# Designing a minibinder against a Poribacteria WD40 repeat protein

The target is a WD40 repeat domain-containing protein from a Poribacteria bacterium, possibly a single domain of it. The site is a largely hydrophobic set of strands bordered by more polar loops.

Target sequence: MEQNNYISRLSLPKELEDMFTVAEFSMCGKYFAAGTWWHEGMEKMVICLWEVESGKQIATFKGHTTDVHALAFSPDNSILASTSYDGTILLWDLTPYIDD

Starting 82-residue minibinder: QKLSIFKNPELLEQLYDALEKAFGTRIQRRSNPKQSVFVIRLSRASRRRLLAEEDEEDEDDEDRVNRLIIRKVRRAFREVLQ

Here is the predicted structure of the unmutated complex.
């Protein structure tokens, strides 16, 4: 999958445009997730989820208290895992947002 | 698998078992009732064990531990949630 073409088509939230530091495609390529680093004034870091074909953002997750370090989709797309320098691993339920 | 693991206790326990096997230790876990998210935390001792498994001189300890964690999470996902 050509990452640059799909990334340029995504609708980015303007308030977060320069804050994404990590990103990951789902194994099938249908979904894309990105997480932010710490920025002054933010209590929680943000992880955004997009549907690649449409380019539309379909979810926003907030939980980590400092930089998101890594992201991983489960192969069935049902879970997104995120790690952070805050010392936690968060497992997010994607099933409300994804289609088969 | 289209089913939410958060509503499937059998799969959830399988995932946690796979994660504990991958980390070689028990994990602290709790659900967040305000969000559809599970929180996992490794103890300081467990994080030091991970750093001892794969030593990389040129990598910061926090970067290395996070990289090792996500690698083990991906393995557990493949074992349980394909």

The binder's strand 2 pairs with the target backbone at I89, L91 and D93. Its helix 3 lies across the neighbouring strands, and its N-terminal loop reaches target I79, D93 and T95. All structures and binding outcomes here come from computation, and none has been measured. The starting design is the first lead.

## 1. V39I and I70V

With V39I in strand 2 and I70V in helix 3, predicted binding is essentially unchanged, so the current lead stays. Binder I39 keeps target L90 but loses T88. Binder I70 touches target A70, L71, A72 and T83, whereas valine reaches only A70, a trim that appears tolerable.

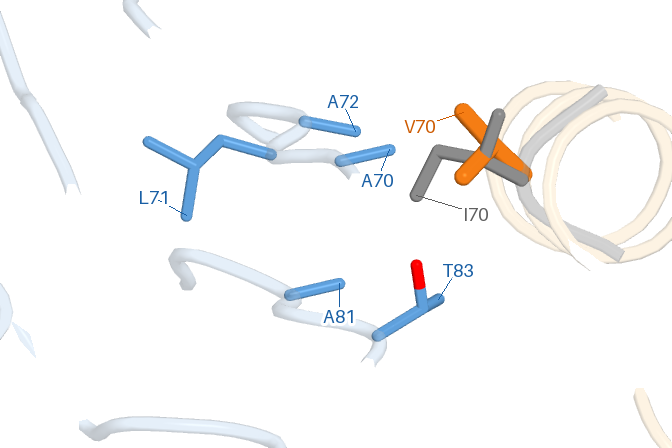
I70V beside target A70, L71, A72 and T83, with the old side chain gray, the new one orange and the target's residues blue. The close-ups each come from a single predicted structure, whose polar contacts are dashed; the text goes by what most predictions agree on, which may be fewer bonds.

## 2. N66T, F77I and L81V

Combining N66T and F77I in helix 3 with L81V just beyond it makes predicted binding far weaker. Isoleucine keeps target S74 and I79 but loses the phenylalanine's contacts with A72, F73 and A81, a plausible major cost. Binder T66 hydrogen-bonds to target H69 instead of T83, V81 largely disengages, and binder R74 loses its salt bridge to target E24.

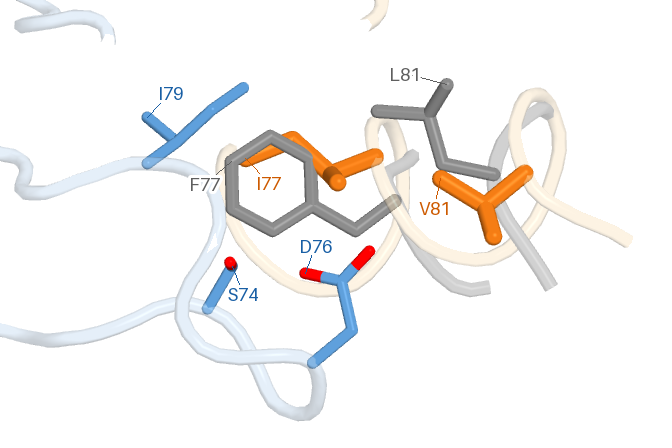
F77I and L81V near target S74, D76 and I79, with the old binder laid onto the new pose.

## 3. S4N, Q35I and F77R

The loop mutations S4N and Q35I, with F77R in helix 3, send computed binding sharply down. No reliable pose emerges, so the new contacts are unknown. Binder S4 and Q35 normally hydrogen-bond to target D93 and the K62 backbone, but my main suspect is a charge in F77's mostly nonpolar seat.

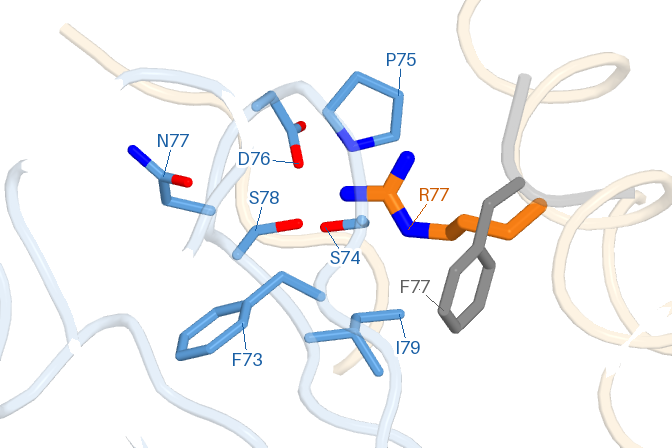
F77R laid onto the earlier design's pose, near target F73, S74 and I79.

## 4. L3W and I70L

Predicted affinity falls with L3W in the N-terminal loop and I70L in helix 3. The tryptophan, like its predecessor, only grazes the target. Binder L70 loses target T83, and binder R74, F77 and L81 each give up contact too, suggesting that leucine's different branching may unsettle the helix.

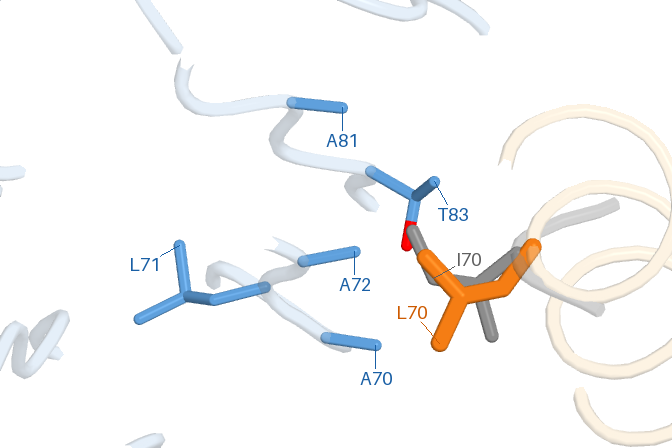
I70L beside target A70, L71, A72 and T83.

## 5. L15R, D63S and Q82F

L15R in helix 1, D63S in helix 3 and C-terminal Q82F give a far poorer predicted binder, with no dependable pose. Binder L15 lies near target I79 and L91, probably poor company for arginine, while serine may miss D63's hydrogen bond to target Y85. Binder Q82 has little contact to lose.

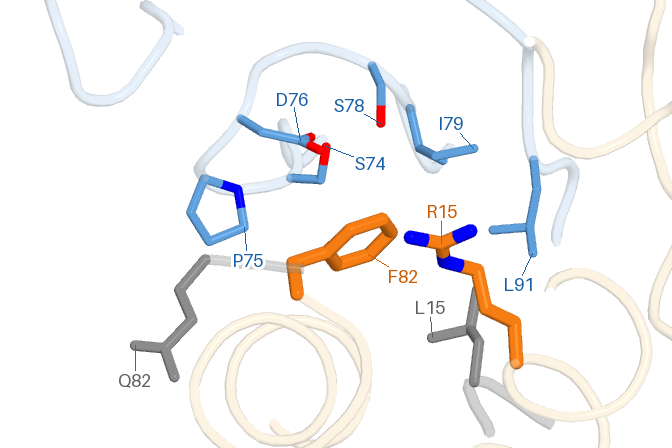
Q82F and L15R near target P75, D76, I79 and L91.

## 6. S4K, L15H and L42K

Together, S4K and L42K in loops and L15H in helix 1 are predicted to diminish binding greatly. The variant cannot be placed with confidence. It replaces the serine that bonds to target D93 and makes two marginally contacting leucines polar, which could disturb the binder's own fold.

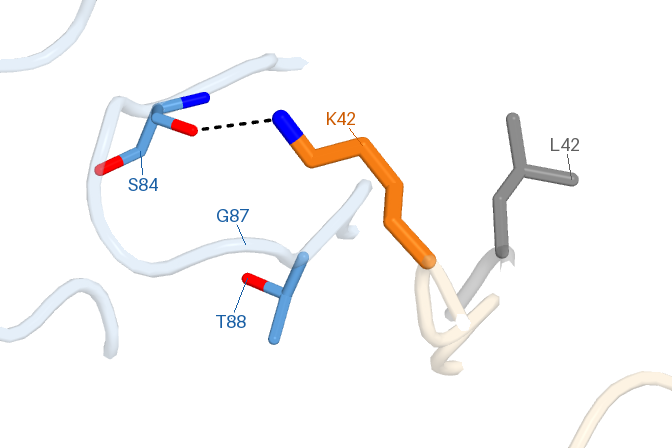
L42K near target S84, G87 and T88.

## 7. Q1G, K2P and V39R

With Q1G and K2P at the N-terminus and V39R in strand 2, predicted affinity rises, and this becomes the current lead. The formerly loose terminus engages: G1 makes a backbone hydrogen bond to target D100, and P2 rests against target D76 and S78, perhaps helped by proline's rigidity. Binder R39 retains valine's contacts with target T88 and L90. No single mutation can be credited.

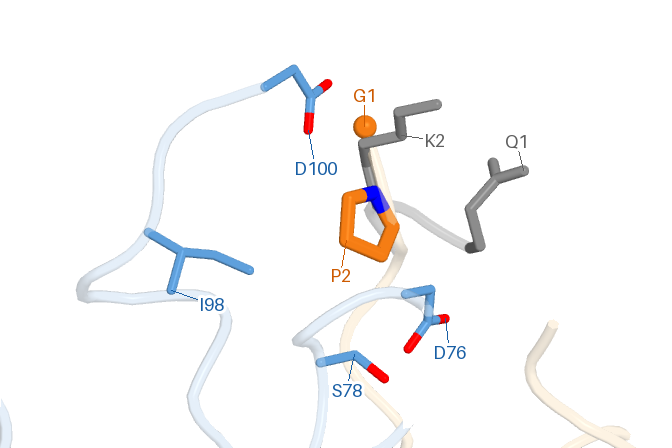
K2P and Q1G beside target D76, S78, I98 and D100.

## 8. I70M and R74L

Computed binding goes down when helix 3 takes I70M and R74L. Methionine extends the old contacts to target A81 and S82. Leucine keeps target A72 but cannot supply arginine's salt bridge to E24 or hydrogen bond to the L71 backbone, losses that probably outweigh the added packing.

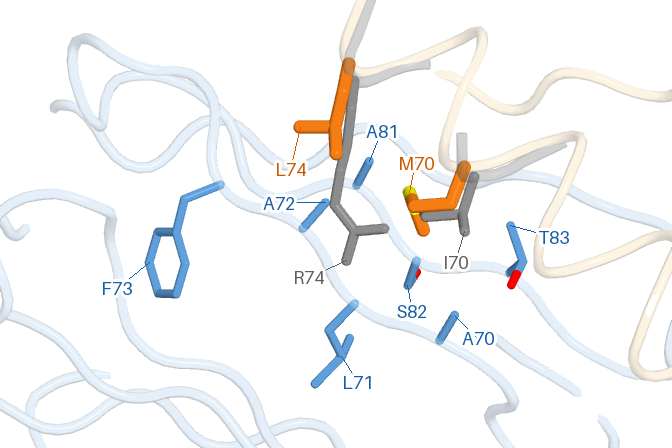
I70M and R74L near target L71, A72, A81 and S82.

## 9. F38Y and I70A

F38Y in strand 2 plus I70A in helix 3 leaves predicted binding much weaker. Tyrosine preserves the backbone bond to target L91. Alanine only brushes target A70 and abandons L71, A72 and T83, making it the likelier cause.

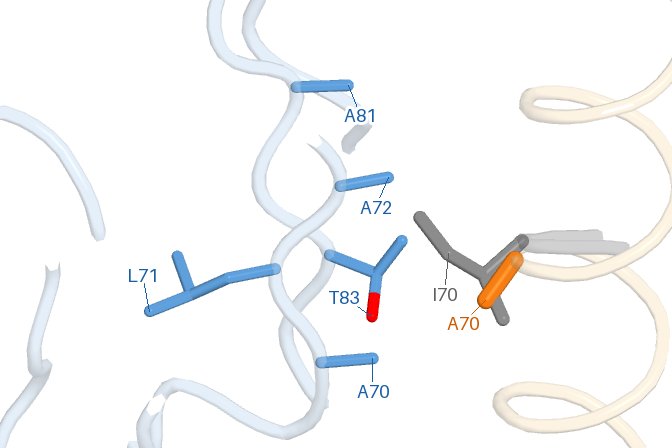
I70A beside target A70, L71, A72 and T83.

## 10. G1Y and F77L

Predicted affinity falls steeply with N-terminal G1Y and F77L in helix 3. The terminal bond to target D100 disappears. Leucine, like isoleucine earlier, holds only target S74 and I79, suggesting that this broad patch needs the reach of an aromatic ring.

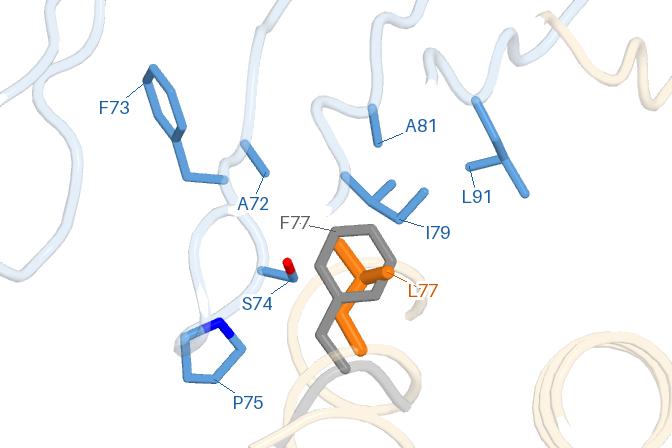
F77L among target A72, F73, S74, I79, A81 and L91.

## 11. P2I, I5P and L19F

P2I and I5P in the N-terminal loop, with L19F in helix 1, make a poorer predicted binder. Yet I2 adds target T95, P5 adds target S78, and F19 settles against target L91. Binder N66 loses its hydrogen bond to target T83, but the contacts offer no clear explanation.

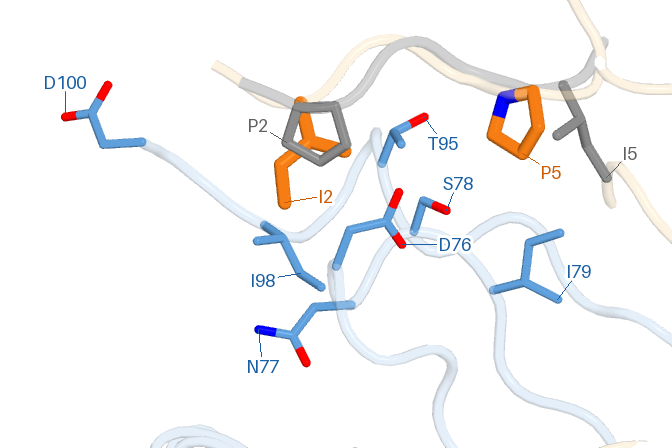
P2I and I5P near target D76, S78, I79 and T95.

## 12. L19Y and V37I

Pairing L19Y in helix 1 with V37I in strand 2 is predicted to diminish binding severely. Both new residues engage target L91, but I37 leaves target L90. Binder S36 loses its backbone bond to target D93, and I40 loses target L91, so the added bulk may distort the strand pairing.

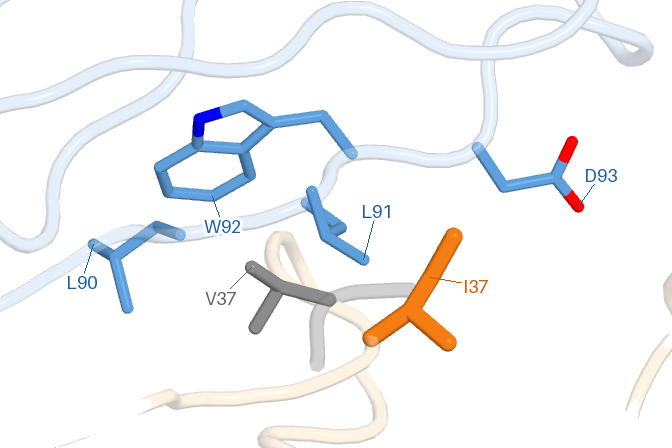
V37I beside target L90, L91, W92 and D93.

## 13. L3S, I5V and N66D

Predicted binding is weaker with L3S and I5V in the N-terminal loop and N66D in helix 3. Binder position 3 stays peripheral, V5 still meets target I79, and D66 hydrogen-bonds to target H69 instead of T83. These modest shifts do not identify a cause.

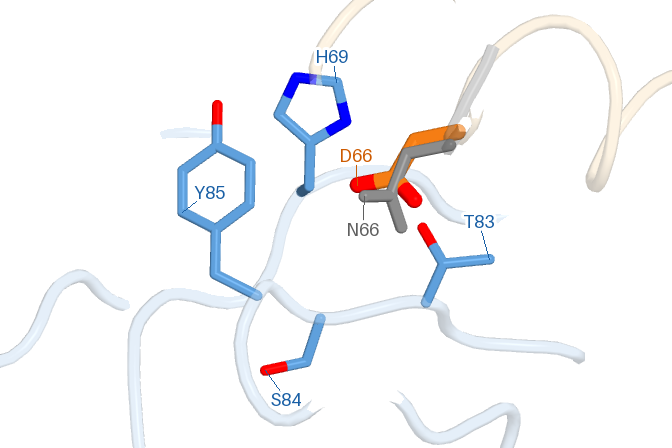
N66D near target H69, T83 and Y85.

## 14. Q35A and F38S

Q35A just before strand 2 and F38S within it are predicted to boost binding, and both join the current lead. Alanine gives up the hydrogen bond to the target K62 backbone. Serine keeps the backbone bond to target L91 and also nestles against it, while binder S36 gains packing with target D93. Smaller side chains may let the strands sit closer.

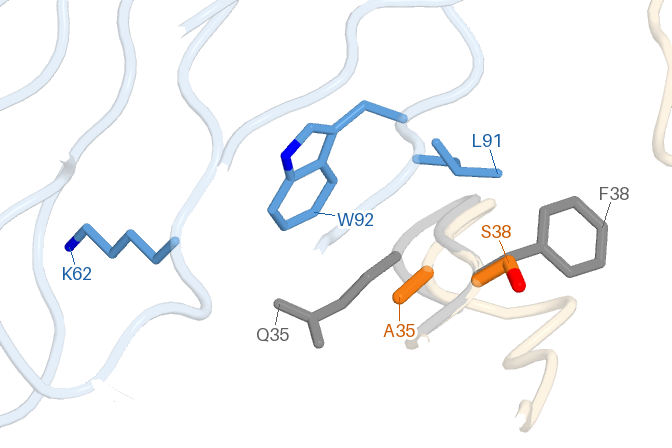
F38S and Q35A near target K62, L91 and W92.

## 15. D63A and N66D

With D63A and N66D in helix 3, computed binding goes far down. Binder D63 in the current lead hydrogen-bonds to target H69 and Y85, and alanine can do neither. Binder D66 switches its hydrogen bond from target T83 to H69, apparently without compensating.

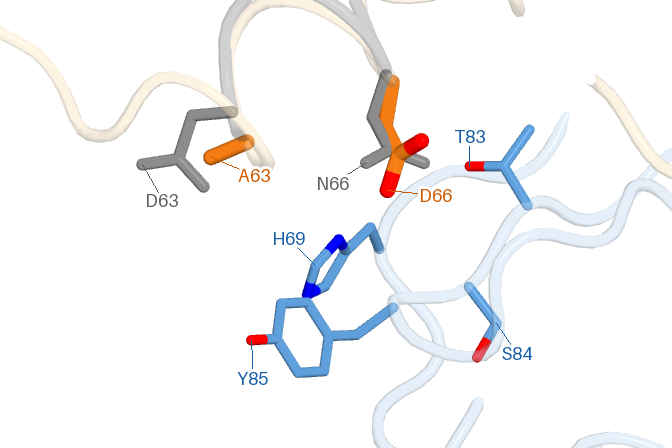
N66D and D63A beside target H69, T83 and Y85.

## 16. S36G and N66D

S36G in strand 2 with N66D in helix 3 leaves predicted affinity about level, and neither is kept. Glycine loses packing against target D93 but preserves the backbone bond, and D66 again trades target T83 for H69. This tolerance points to D63A as the main liability in trial 15.

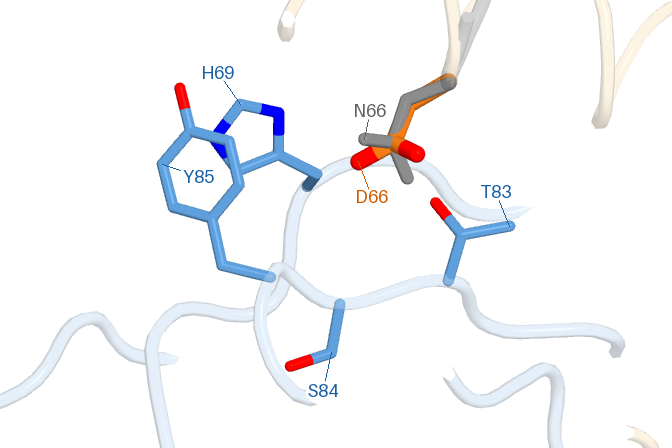
N66D beside target H69, T83, S84 and Y85.

## 17. Q28P, A52R and I70A

Q28P in strand 1, A52R in helix 2 and I70A in helix 3 yield a much poorer predicted binder. Positions 28 and 52 have no stable target contact before or after, though they could affect folding. Alanine again vacates target L71 and A72, while binder D63 loses its bond to target H69 and binder R74 its salt bridge.

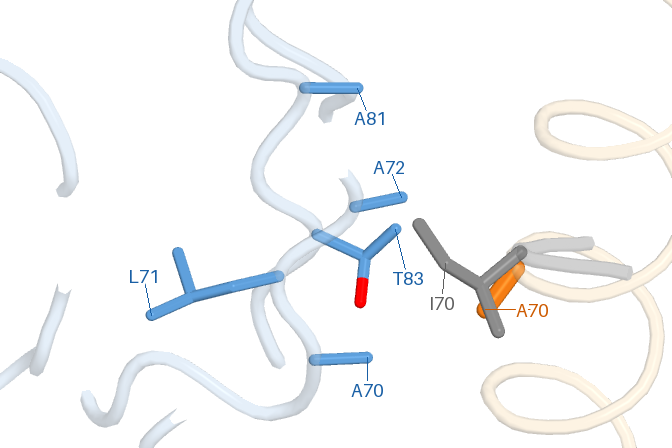
I70A near target A70, L71 and A72.

## 18. N8D, E62S and D63A

Predicted affinity drops sharply with N8D in a loop and E62S and D63A in helix 3. Binder position 8 stays off the interface, and S62 still contacts target Y85. Alanine again removes the hydrogen bonds to target H69 and Y85, the likeliest explanation.

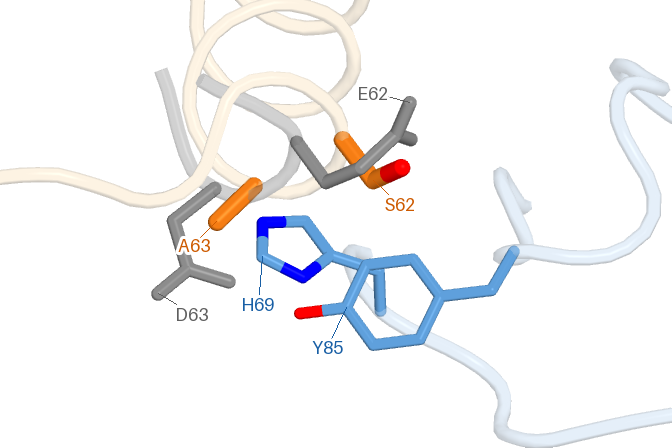
D63A and E62S beside target H69 and Y85.

## The final design

The best design is the lead from trial 14, carrying Q1G, K2P, Q35A, F38S and V39R. Its predicted binding is far stronger than the starting design's, and its interface is confidently modelled.

Final sequence: GPLSIFKNPELLEQLYDALEKAFGTRIQRRSNPKASVSRIRLSRASRRRLLAEEDEEDEDDEDRVNRLIIRKVRRAFREVLQ

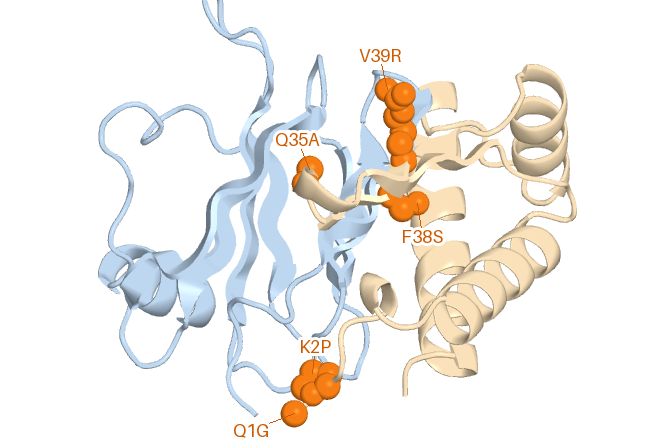
The final complex, with the target pale blue, the binder pale orange and side chains that differ from the start as orange spheres.

## What this target wants

The predictions favor a helix with a hydrophobic centre and polar anchors, although every trial combines mutations, so individual roles are inferred. Binder F77 spreads an aromatic ring over the patch around target F73 and I79, and position 70 suits β-branched isoleucine, with valine tolerated. Binder D63 offers a carboxylate to target H69 and Y85, and binder R74 pairs with target E24. Position 66 can accept aspartate.

They also favor intact backbone pairing from binder positions 36, 38 and 40 to target D93, L91 and I89, with valine at 37 and small residues at 35 and 38. An N-terminal glycine and proline, introduced alongside R39, add contact with the target's loops.

The changes to avoid, by these predictions, are alanine at binder 63 or 70, aliphatic or charged replacements for F77, loss of the R74 charge, polar residues at 15 and aromatic bulk at 19. Extra contacts alone do not ensure stronger predicted binding.